# Side-chain substitutions in a nanobody against a Chitinophaga DUF4878 domain-containing protein

Target protein: MKYLILFCFTLLVTNCDAQTSPVNVVKEYLSAIDSFDYVKAKKLLILNDNNLKSLQNIKKASDSMTPSKRAKYLSNKKVYHFKEEKVSAETAKIIATNNQGDFTVAIVFNLKKVGNKWLINDYTSDI

Starting nanobody: QVQLVESGGGLVQPGGSLRLSCAASGFTSDDTTDGWFRQDPGKEREFVAALAKLSGLKAYADSVKGRFTISRDNAKNTLYLQMNNPKPEDTAVYYCARGDDFDLTSEPSEYDYWGQGTQVTVSS

Residues are numbered sequentially along each chain, not by an antibody scheme. On the target, the site joins a helical face, including Ala61, Ser64, Lys69 and Tyr73, to strands and loops bearing Phe103, Val105, Ile107 and Asp126. The binder approaches through its CDR loops and neighboring framework. All structures and binding effects here come from computation rather than experiment. Each mutant is built from, and compared with, the running best, initially the starting nanobody.

## Ala59→Ile

The binder's Ala59, in CDR2, rests against the target's Phe103. With isoleucine here, the design comes out far behind in the prediction, and the substitution is dropped. The model finds no reliable pose, perhaps because a branched side chain cannot fit where a methyl group sat.

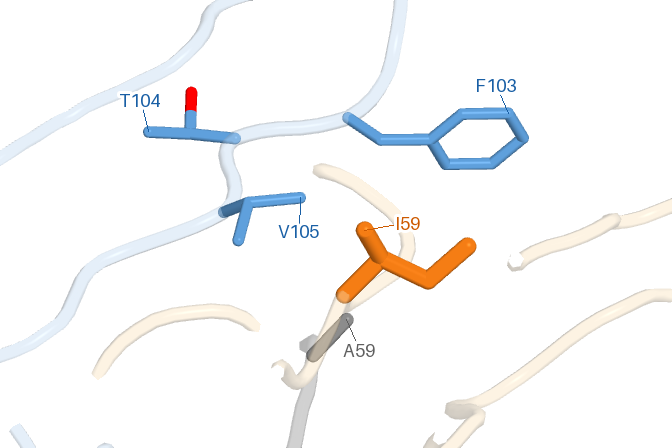
Binder Ala59→Ile near target Phe103, Thr104 and Val105, with the old side chain gray, the new one orange and target residues blue. Only one of the repeated predictions is pictured each time, with dashes for its possible hydrogen bonds; a bond that most other predictions lack is treated as absent in the text.

## Ala59→Phe

Phenylalanine at the same position offers an aromatic partner for the target's Phe103. This is predicted to be severely damaging, and alanine stays. Again no dependable pose emerges, suggesting that space matters more here than matching ring with ring.

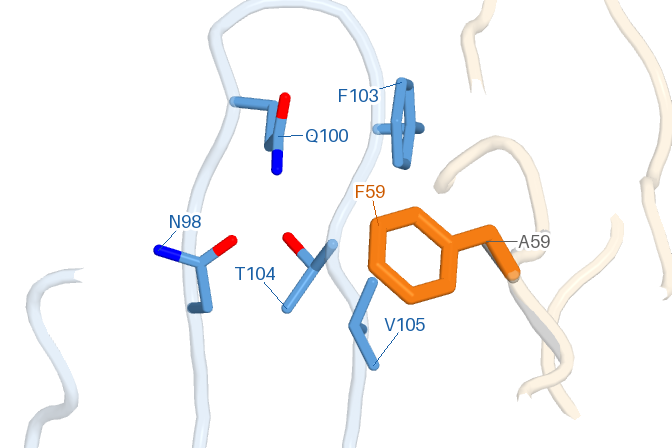
Binder Ala59→Phe, overlaid on the earlier design's pose, near target Phe103, Thr104 and Val105.

## Ser106→Val

In CDR3, the binder's Ser106 hydrogen-bonds to the target's Asp102 and lies against its Phe103. The valine mutant is less likely to bind, by the model, and is set aside. Its placement is uncertain, but valine has no hydroxyl to offer the carboxylate, which may explain the loss.

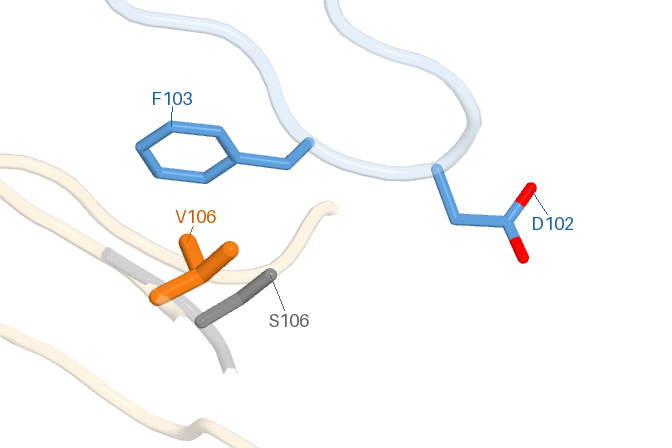
Binder Ser106→Val beside target Asp102 and Phe103.

## Phe102→Asn

The binder's Phe102, also in CDR3, packs against Ala61, Met65 and Tyr73 of the target. Asparagine comes out ahead in the prediction, and this mutant becomes the running best. Only the Ala61 contact remains, so added packing cannot explain the gain. A smaller, polar side chain may sit more comfortably against these helices.

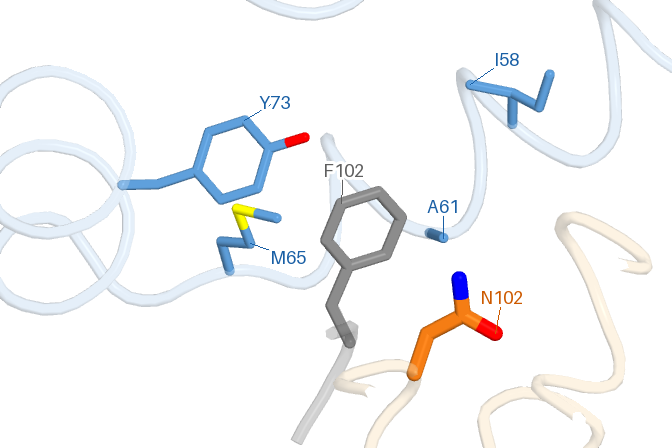
Binder Phe102→Asn among target Ile58, Ala61, Met65 and Tyr73.

## Leu54→Asp and Asp101→Tyr

The binder's Leu54, in CDR2, lies across the target's Asn57, Lys60 and Ala61, while Asp101, in CDR3, forms a salt bridge with the target's Lys69. Replacing both gives a predicted loss, and neither substitution is kept. Asp54 reaches only Ala61, and Tyr101 makes no lasting target contact, although the binder's Asp100 now packs against Lys69. Reduced hydrophobic packing and the missing charge pair could each contribute, but their effects cannot be separated.

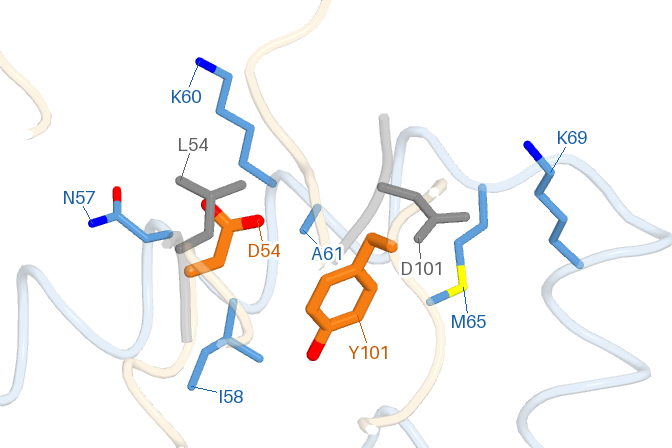
Binder Leu54→Asp and Asp101→Tyr with target Asn57, Lys60, Ala61 and Lys69.

## Asp31→Asn and Tyr111→Trp

The binder's Asp31, in CDR1, hydrogen-bonds to the target's Ser64, whereas Tyr111, in CDR3, has no stable contact with the target. Together the substitutions are predicted to be highly advantageous, and both enter the running best. Asn31 keeps the Ser64 bond, and Trp111 likewise stays clear of the target, so the contacts do not explain the gain. Removing a charge from the interface or steadying CDR3 might help, but neither substitution can be credited alone.

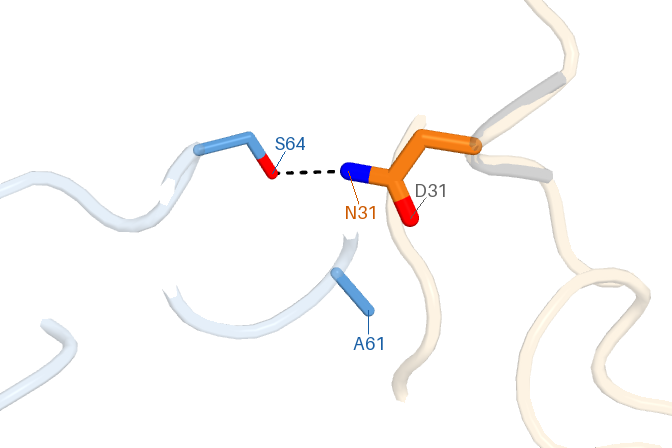
Binder Asp31→Asn, one of the paired substitutions, beside target Ala61 and Ser64.

## Thr105→Ser

The binder's Thr105, in CDR3, only grazes the target's Phe103. Serine is predicted to be tolerated, with essentially no change, and the running best retains threonine. The glancing contact persists, and the binder's Leu57 picks up the target's Val105. Threonine's extra methyl group appears to matter little.

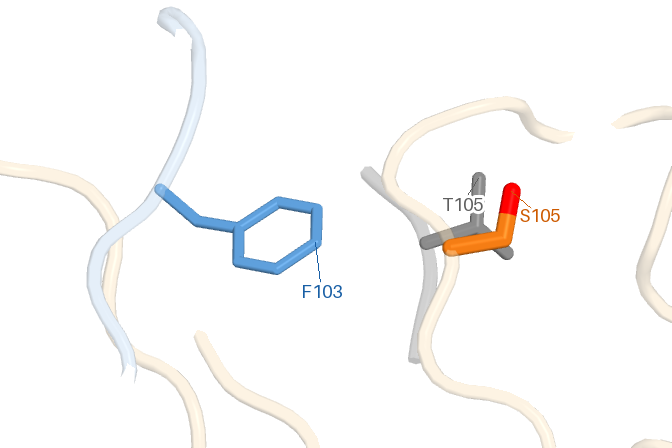
Binder Thr105→Ser near target Phe103.

## Leu54→Met

Methionine replaces the binder's Leu54 where it covers the target's Asn57, Lys60 and Ala61. The mutant is much less likely to bind, by the model, so leucine stays. Met54 touches the same residues, and the binder's Asn31 gains contact with Ala61, leaving the loss unexplained by contacts. Leucine's branched, less flexible shape may fit this surface better.

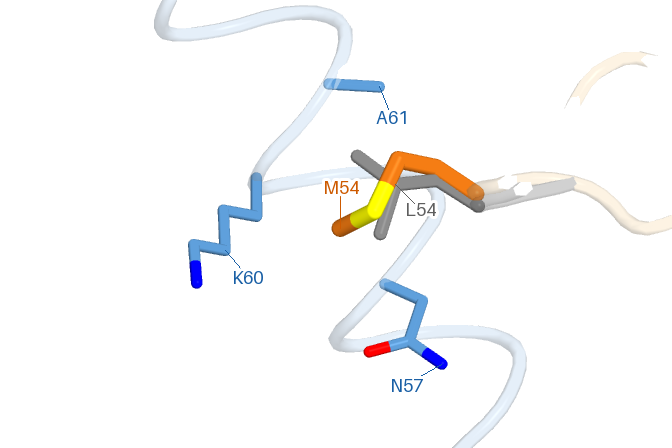
Binder Leu54→Met against target Asn57, Lys60 and Ala61.

## Leu57→Tyr and Ala59→Tyr

These binder residues in CDR2 pack against the target's Ile107 and Phe103, respectively. The double tyrosine mutant is far inferior by the score and is discarded. It has no trustworthy pose. Crowding at position 59 would agree with the earlier mutants, although Tyr57 may also contribute.

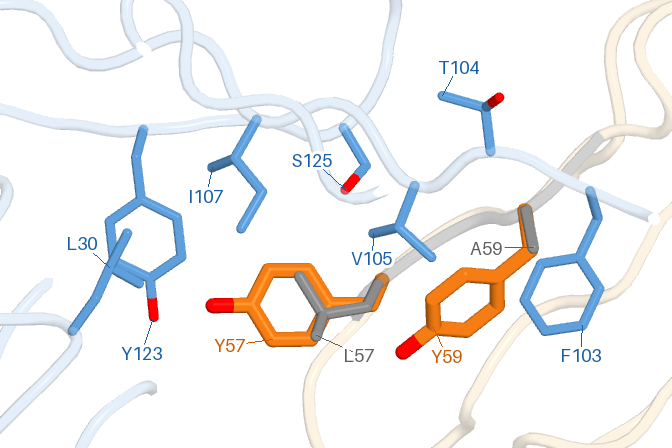
Binder Leu57→Tyr and Ala59→Tyr, overlaid on the earlier design's pose, near target Phe103, Val105, Ile107 and Tyr123.

## Ala59→Tyr

Here tyrosine replaces only the binder's Ala59, opposite the target's Phe103. The result is a large predicted loss, and alanine is retained. This mutant does adopt a pose, with Tyr59 against the target's Phe103 and Val105. The binder's Asn31 and Gly56 gain hydrogen bonds, while its Asn102 loses the target's Ala61. Accommodating the ring probably shifts the interface unfavorably: additional contacts need not mean a better fit.

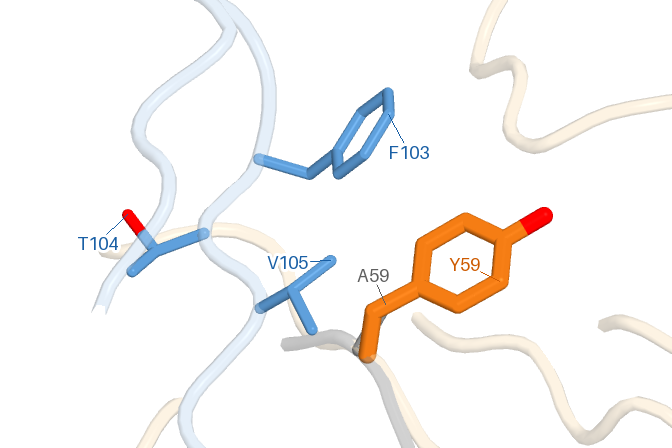
Binder Ala59→Tyr beside target Phe103, Thr104 and Val105.

## Asp103→Glu

The binder's Asp103, in CDR3, paired with the target's Lys78 in the starting design, but now merely brushes its Lys69. Glutamate is superior by the score and joins the running best. Glu103 forms a salt bridge with Lys78 and packs against the target's Tyr73, presumably because its extra methylene supplies the reach.

In CDR1, the binder's Asp30 now meets the target's Lys60, and Asn31 packs against the target's Ala61 and hydrogen-bonds to its backbone. Meanwhile, the binder's Asp101 loses its Lys69 salt bridge and Asn102 leaves Ala61.

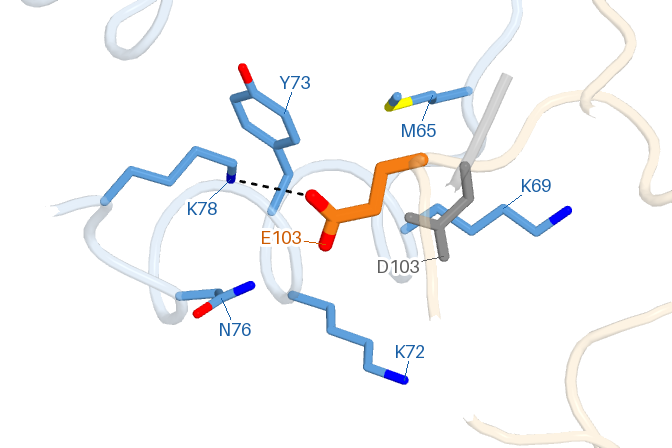
Binder Asp103→Glu among target Lys69, Lys72, Tyr73 and Lys78.

## Ala52→Val

The binder's Ala52, in CDR2, has no persistent target contact. Valine comes out behind in the prediction and is not adopted. It makes no such contact either, yet the binder's Asp30 and Asn31 lose their contacts with the target's Lys60 and Ala61, while CDR3 gains others. The added bulk may act indirectly, by rearranging the binder's loops.

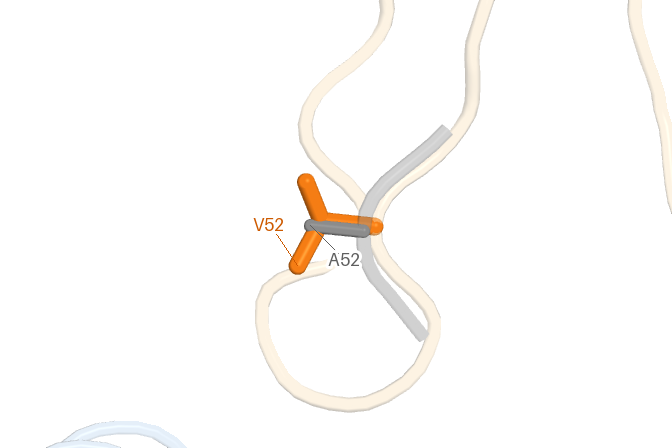
Binder Ala52→Val, with no target residue close enough to be drawn.

## Asn31→Ile

The binder's Asn31 packs against the target's Ala61 and hydrogen-bonds to both that residue's backbone and Ser64. Isoleucine is predicted to be damaging, so asparagine remains. Ile31 packs against the target's Lys60 instead, and the binder's Asp100 and Asp101 also lose hydrogen bonds, though Asp101 regains its salt bridge. Position 31 seems to need a polar group, since both aspartate and asparagine can bond to Ser64.

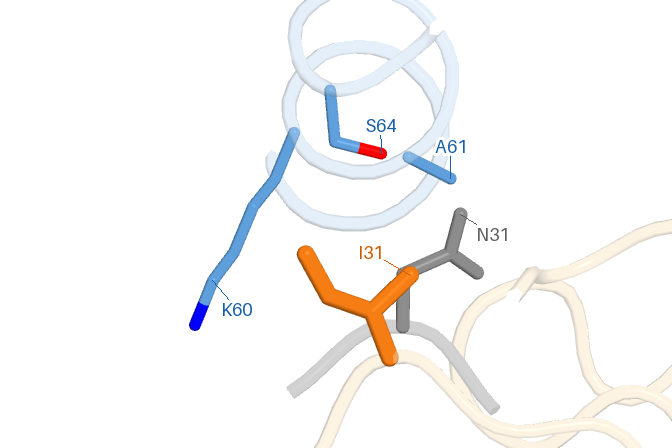
Binder Asn31→Ile near target Lys60, Ala61 and Ser64.

## Asn102→Ser

The binder's Asn102 now only skims the target's Met65 and Lys69. Shortening it to serine gives a predicted loss, and the running best stands. Ser102 scarcely reaches the target's Ala61, and hydrogen bonds from the binder's Asp100 to Lys69 and Asp101 to Ser64 disappear, although Asp101 again pairs with Lys69. Asparagine may help shape CDR3 in a way that serine cannot.

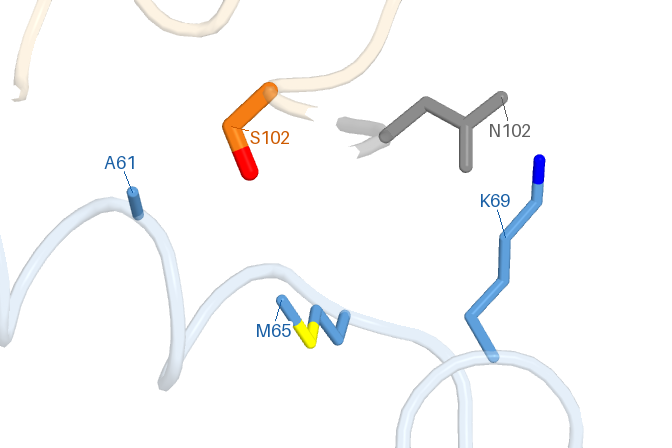
Binder Asn102→Ser near target Ala61, Met65 and Lys69.

## Asn102→Leu

Leucine puts a hydrocarbon of similar size in place of the binder's Asn102, lightly touching the target's Met65 and Lys69. This mutant falls far behind in the prediction and is not carried forward. Leu102 packs against the target's Ala61 and Met65, as phenylalanine did, while the binder's Asp101 loses its packing on Ser64. Taken together, the variants suggest that this position prefers a medium-sized polar side chain to hydrophobic packing.

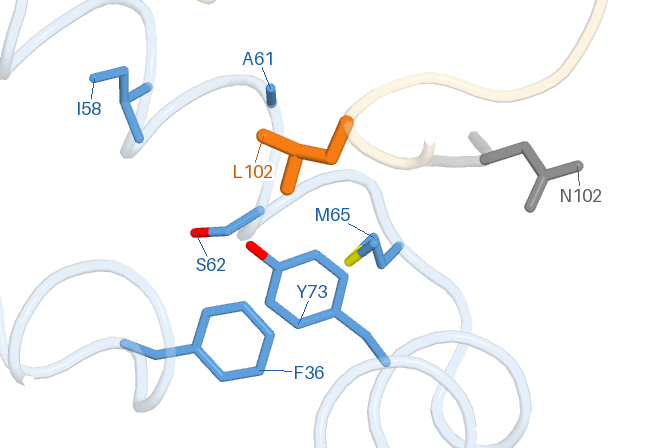
Binder Asn102→Leu, with the old binder overlaid on the new pose, near target Ile58, Ala61, Met65 and Tyr73.

## The resulting design

The best design overall combines Asp31→Asn, Phe102→Asn, Asp103→Glu and Tyr111→Trp. It comes out far ahead of the starting nanobody in the prediction, with a confidently modelled interface.

Final nanobody: QVQLVESGGGLVQPGGSLRLSCAASGFTSDNTTDGWFRQDPGKEREFVAALAKLSGLKAYADSVKGRFTISRDNAKNTLYLQMNNPKPEDTAVYYCARGDDNELTSEPSEWDYWGQGTQVTVSS

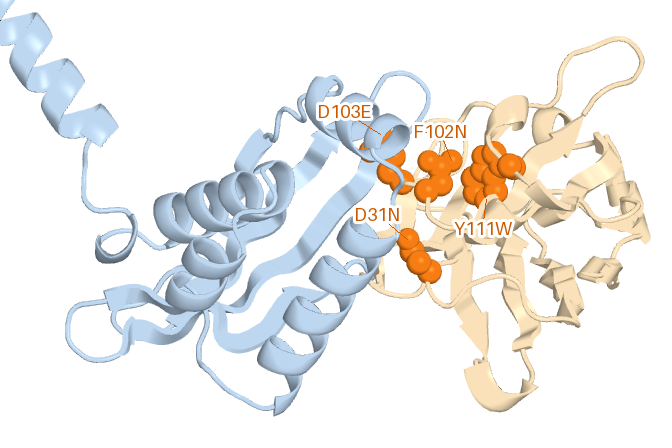
The final complex, with the target pale blue, the binder pale orange and side chains that differ from the start shown as orange spheres.

## What the target wants from a binder

Along the target's helical face, the predictions favor polar and acidic partners. The binder's Asn31 bonds to Ala61 and Ser64, and its Asp100 and Asp101 to Ser64 or Lys69. Its Asp30, Glu103 and Glu110 pair with the target's Lys60, Lys78 and Lys72, respectively, with glutamate preferred to aspartate at 103. Leucine suits binder position 54, and asparagine suits 102 despite little direct contact. Trp111 is favored only as part of a pair with Asn31.

Around the target's Phe103, the predictions favor a close fit, with alanine at binder position 59 and serine at 106, bonded to the target's Asp102. The binder's Phe47 also packs against Phe103, Leu57 covers the target's Ile107, Lys58 pairs with its Asp126, and Tyr60 and Asp62 bond to its Thr104, though none is varied alone. The binder's Glu107 remains near the like-charged target Asp102, an untested possible repulsion.

The predictions argue against enlarging binder positions 52 or 59, putting methionine at 54, shortening 102 to serine, or placing hydrophobic side chains at 31, 102 or 106.